User: What is the target?

Model: It is a Runella protein resembling the ribosomal protein S18 acetylase RimI, possibly just one domain of it.

Target sequence: MEITLRPYELSDRTALEEIFMMNTPKYFDPKELGDFLEYLDIFGDDYVVAVVDRRIVGGGGYWVRSFDQQGGLSWAFVHPDFQGTGVGKELALYRIDQIRQSGVAKTILVETSQHSFGFYEKLGFKLLNRQIDYWAKGIDLYSAVLEL

User: The binder is a nanobody, starting from this sequence: QVQLQESGGGLVAAGGSLRLSCAASGNTRKIHVVGWYRQAPGKERELVASINRVGFTGYADSVKGRFTISRDNAKNTVYLAMASLKPEDTAVYYCAADLSPRGGLRSRDNDEFHYWGQGTQVTVSS

Where does it sit?

Model: On a site made of strands, loops and acidic helices, mixing charged side chains with aromatic ones. Numbering runs sequentially along each chain, not by an antibody scheme. All structures and binding effects here are computed estimates that experiments would have to confirm.

User: If Arg29Val in CDR1 were the only difference from the starting design, would binding stay the same?

Model: No, it is predicted to decrease. The arginine only grazes the target's Asp133 and Tyr134, and valine makes no lasting contact. The binder's Val54 and Phe56 also lose packing, so the cost may be partly indirect. The starting design remains the current lead.

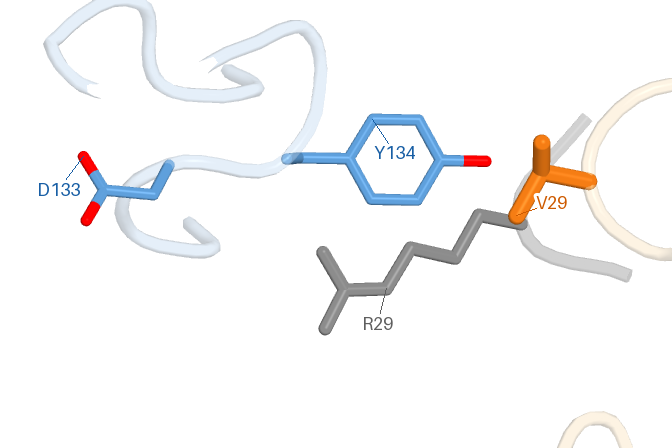
Arg29Val near Asp133 and Tyr134, with the old side chain gray, the new one orange and target residues blue. The close-ups each come from a single predicted structure, whose polar contacts are dashed; the text goes by what most predictions agree on, which may be fewer bonds.

User: Does Arg53Asn in CDR2 make it bind better?

Model: No, predicted binding stays about the same. Arginine forms a salt bridge with the target's Glu111, hydrogen-bonds to Tyr134 and lies against Leu141. Asparagine keeps only a hydrogen bond to Glu111, but new hydrogen bonds from the binder's Arg29, Gly103 and Gly104 may compensate. Arg53 stays.

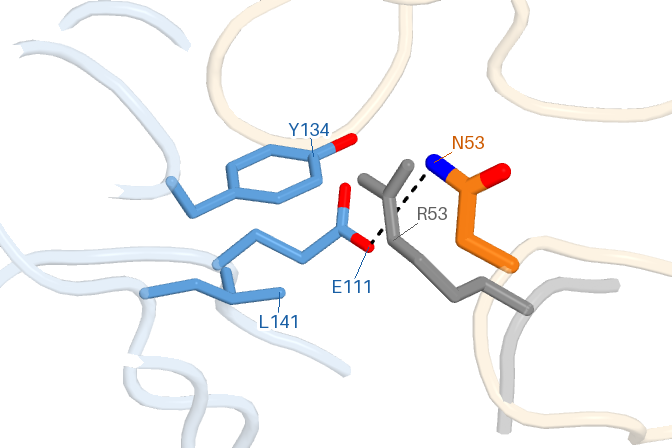
Arg53Asn with the target's Glu111, Tyr134 and Leu141.

User: How does a mutant combining Val33Ile in CDR1, Thr57His in CDR2, and Ser100Ala and Gly103Asp in CDR3 stack up against the current lead?

Model: Ahead of it in predicted binding, so all four swaps carry forward. The longer Ile33 rests against the target's Arg65, which valine only brushed. His57, like threonine, just skims the target's Asp68, and neither Ala100 nor Asp103 holds a steady contact.

The pose also shifts. The binder's Lys30 and Leu99 reach the target's Glu38, the lysine through a salt bridge, and Val54 moves from the target's Leu128 to Leu109. No single swap can take the credit.

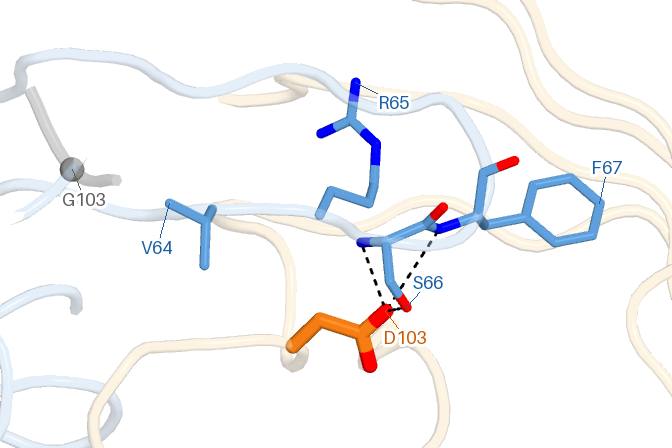
Gly103Asp, with the old binder laid onto the new pose, beside the target's Val64, Arg65, Ser66 and Phe67.

User: Is the Pro101Tyr mutant in CDR3 a stronger or weaker binder than the current lead?

Model: Much weaker, by prediction. Proline has no steady contact here, while tyrosine lies against the target's Trp63, though the binder's Leu99 loses touch with Glu38. Those changes hardly explain so large a drop. Proline restricts the backbone and may hold the loop in a useful shape, so losing it could be costly. It stays.

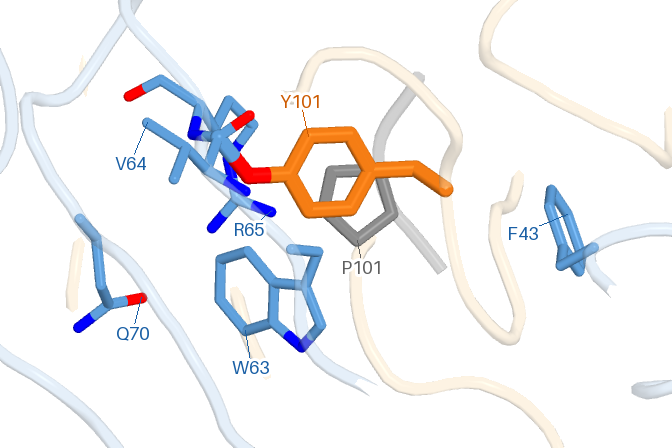
Pro101Tyr among the target's Phe43, Trp63, Val64, Arg65 and Gln70.

User: Rate Val54Ala in CDR2 as positive, negative or null for affinity.

Model: Positive, the prediction says, and it joins the current lead. Alanine still meets the target's Leu109, as valine did. Elsewhere, the binder's Ser50 gains a hydrogen bond to Arg65, Arg53 settles against Trp135, and Arg102 reaches Phe43. Less bulk may let the loop sit more snugly.

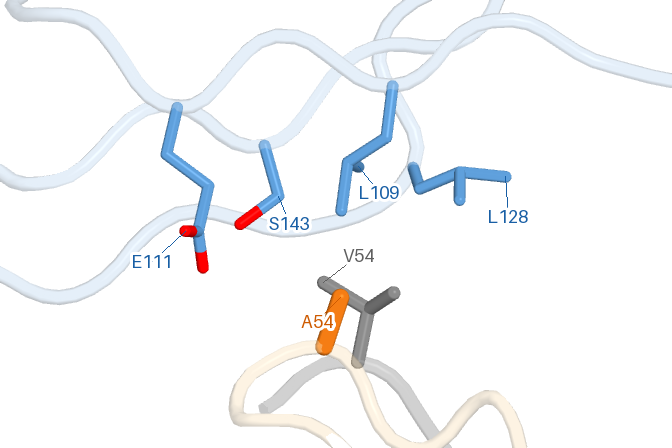
Val54Ala beside the target's Leu109, Glu111, Leu128 and Ser143.

User: With Phe56Leu in CDR2 as the only change, would binding hold steady?

Model: No, it is expected to fall. Phenylalanine spans the target's Gln70, Leu128 and Val145, whereas leucine no longer reaches Val145. The binder's Ala54 gains a backbone hydrogen bond to Asn129, which seems not to make up for the lost coverage of this largely hydrophobic patch. Phe56 is kept.

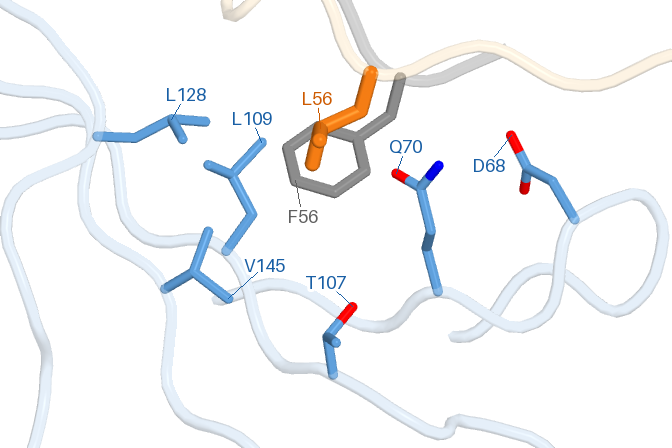
Phe56Leu among the target's Gln70, Thr107, Leu109, Leu128 and Val145.

User: Does Gly58Asp, also in CDR2, improve binding?

Model: No, predicted binding is far worse, so glycine stays. It lightly touches the target's Phe67 and Asp68, while aspartate presses against both. The binder's Ser50 loses its hydrogen bond to Arg65, and Lys30 parts from Asp35. Crowding is a plausible cause, perhaps compounded by putting a negative charge beside Asp68.

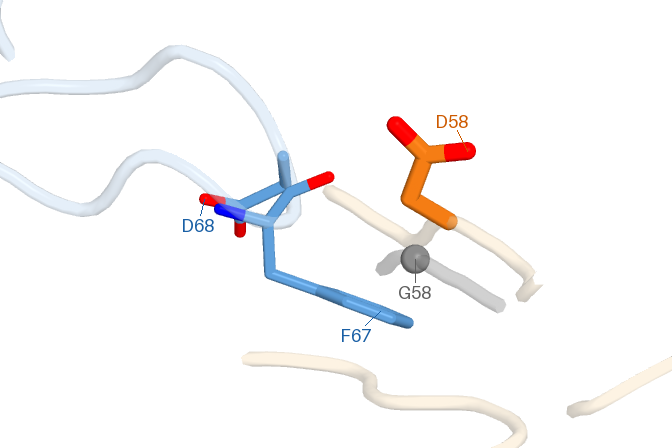
Gly58Asp next to the target's Phe67 and Asp68.

User: How does Thr28Ile in CDR1 compare with the current lead?

Model: It falls behind in predicted binding and is not kept. Threonine has no stable contact, and isoleucine only brushes the target's Tyr134. The binder's Ser50 again loses its bond to Arg65, but the local contacts offer no clear explanation.

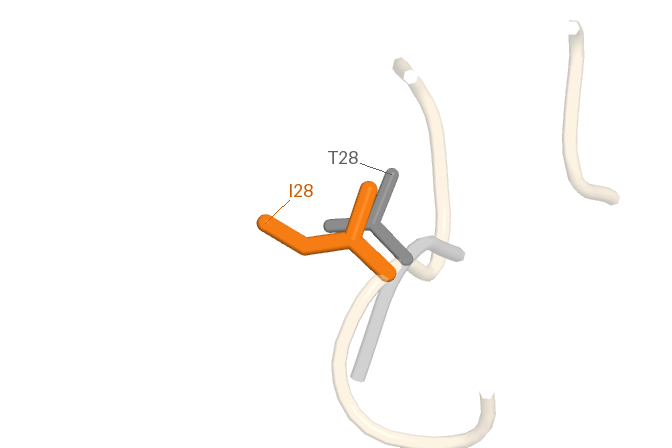
Thr28Ile, with no target residue close enough to be drawn.

User: Is Arg29Ile stronger or weaker than the current lead?

Model: Weaker, as modelled. By now the binder's Arg29 forms a salt bridge with the target's Asp29, lies against Tyr134 and Trp135, and hydrogen-bonds to the Trp135 backbone. Isoleucine preserves the aromatic packing but cannot make the polar links, which suggests they matter. Arginine stays.

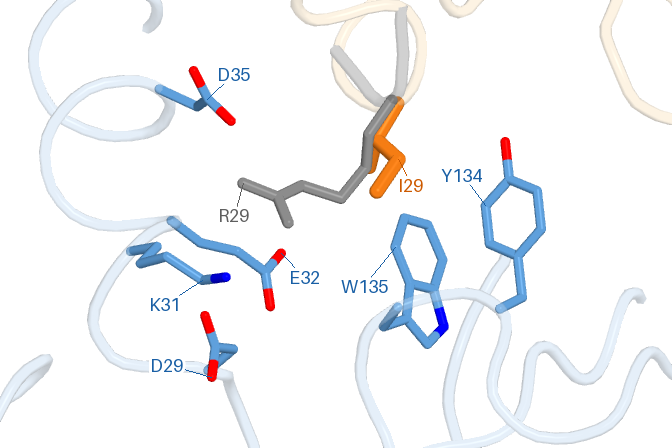
Arg29Ile with the target's Asp29, Lys31, Glu32, Asp35, Tyr134 and Trp135.

User: Would you rate Pro101Thr positive, negative or null?

Model: Strongly negative for predicted affinity, so proline remains. In the current lead it rests on the target's Trp63 and Arg65. Threonine keeps both contacts and adds a hydrogen bond to Arg65, but the binder's Ser50 loses its own bond there, and Arg53 loses packing against Tyr134 and Trp135. Both replacements add a contact yet fare badly, consistent with proline shaping the loop.

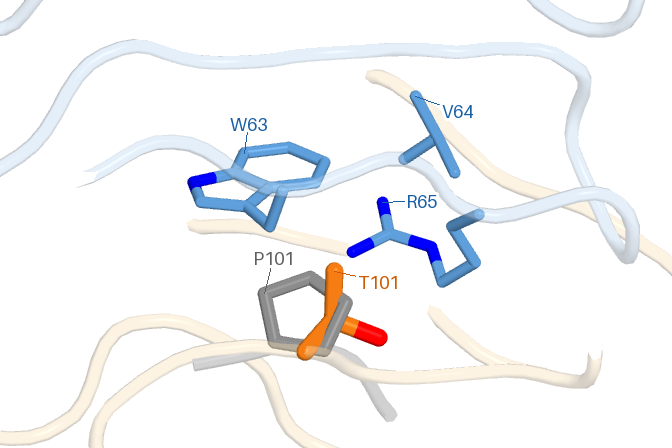
Pro101Thr against the target's Trp63, Val64 and Arg65.

User: If Gly58Asn were the sole difference, would binding be unchanged?

Model: No, it is predicted to drop sharply. Where glycine makes only light contact, asparagine pushes against the target's Phe67 and Asp68 and hydrogen-bonds to the Phe67 backbone, while the binder's Ser50 loses its bond to Arg65. Asparagine is neutral, so charge alone cannot explain both results here. More likely, the position needs glycine's small size or backbone freedom. Gly58 stays.

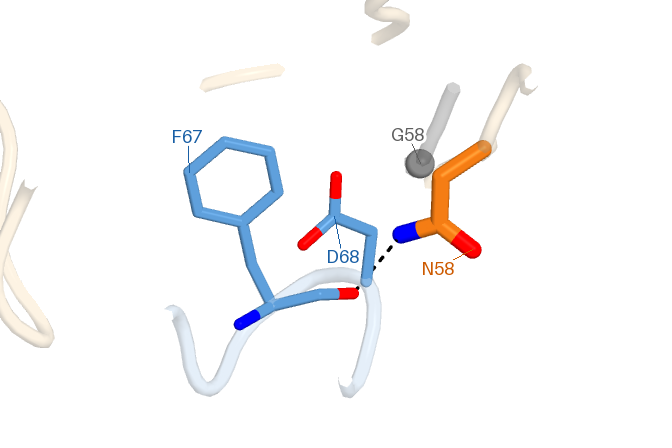
Gly58Asn beside the target's Phe67 and Asp68.

User: Does Arg29Ser help binding?

Model: No, computed binding is much worse, and arginine is retained. Serine gives up the salt bridge to the target's Asp29 and the contacts with Trp135, and merely grazes Tyr134. Isoleucine at least kept the aromatic packing and suffered less, so arginine probably contributes both its long chain and its charged tip.

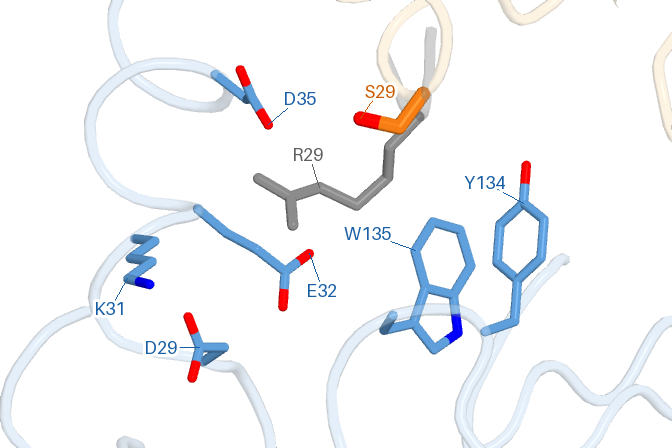
Arg29Ser with the target's Asp29, Lys31, Glu32, Asp35, Tyr134 and Trp135.

User: Where does Asn52Leu in CDR2 stand against the current lead?

Model: Ahead on predicted binding, and it is carried forward. Asparagine hydrogen-bonds to the target's Gln70, whereas leucine leans on Trp63. The binder's Ala100 also gains contact with Tyr39. Covering a tryptophan with a hydrophobic side chain may be worth more than a hydrogen bond that water could equally supply.

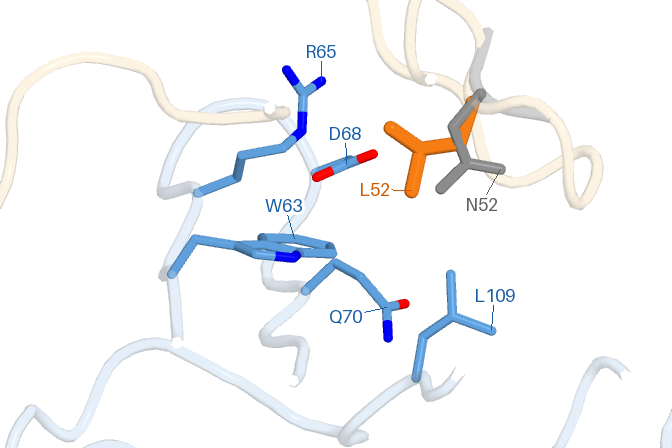
Asn52Leu among the target's Trp63, Arg65, Asp68, Gln70 and Leu109.

User: Is the Ile33Val mutant, restoring the original residue, stronger or weaker?

Model: Neither, it is predicted to be about on par. Valine loosens isoleucine's contact with the target's Arg65, but the binder's Leu52 now touches that residue and may fill in. Ile33 stays, although its extra carbon seems to matter little at this stage.

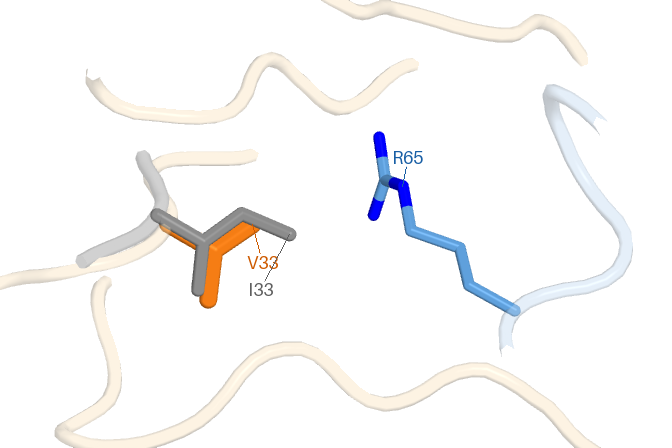
Ile33Val next to the target's Arg65.

User: And Ala100Ser, also a return to the original: positive, negative or null?

Model: Positive for predicted affinity, so serine is adopted. Alanine touches the target's Tyr39 and Phe43, and serine only Phe43. The binder's Pro101 gains a backbone hydrogen bond to Arg65 and Ser50 meets Phe67, while Leu99 leaves Phe43. Serine's own contacts don't explain the gain, which may come from a small adjustment of the loop.

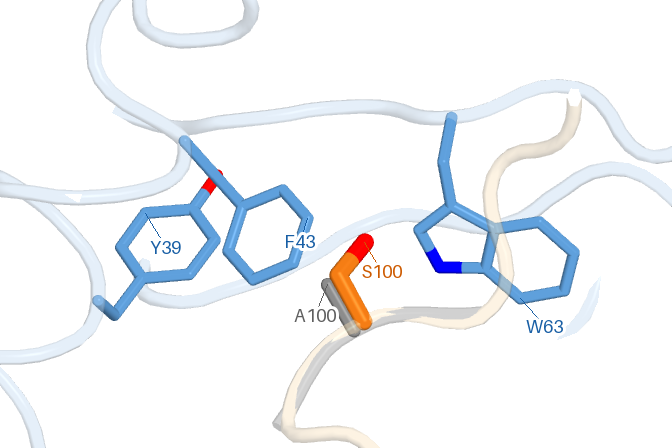
Ala100Ser near the target's Tyr39, Phe43 and Trp63.

User: Which design comes out best overall?

Model: That last mutant, which carries Val33Ile, Asn52Leu, Val54Ala, Thr57His and Gly103Asp relative to the start. It is predicted to bind far better than the starting design, with a confidently modelled interface.

Final sequence: QVQLQESGGGLVAAGGSLRLSCAASGNTRKIHIVGWYRQAPGKERELVASILRAGFHGYADSVKGRFTISRDNAKNTVYLAMASLKPEDTAVYYCAADLSPRDGLRSRDNDEFHYWGQGTQVTVSS

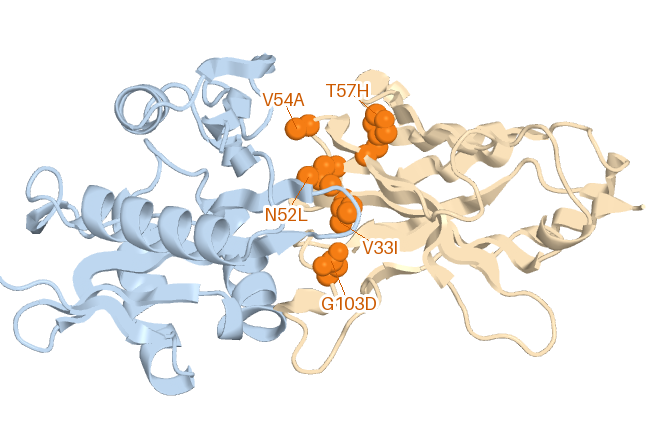
The whole final complex, with the target pale blue, the binder pale orange and the side chains that differ from the start as orange spheres.

User: So what does this target want from a binder?

Model: The predictions favor positive charges facing its acidic residues. In the final model, the binder's Arg29 pairs with the target's Asp29 and Asp35, Lys30 with Glu38, and Arg102 and Arg106 with Asp46. Of these, only position 29 is probed by swaps, and arginine beats every alternative tried. The binder's Arg53 pairs with Glu111, though asparagine does about as well in an early mutant.

In CDR2, they favor hydrophobic side chains of the appropriate size: leucine at 52 against the target's Trp63, a small alanine at 54 against Leu109, and phenylalanine at 56 across Leu128 and Val145. In CDR3, they favor serine at 100 beside the target's Phe43 and proline at 101 on Trp63. The binder's Asp103 ends up hydrogen-bonded along the target's Val64 to Phe67 stretch, but its effect is never isolated.

They argue against shortening the binder's Arg29 or Phe56, putting isoleucine at 28 and, especially, replacing Gly58 or Pro101, where added contacts come with much weaker predicted binding.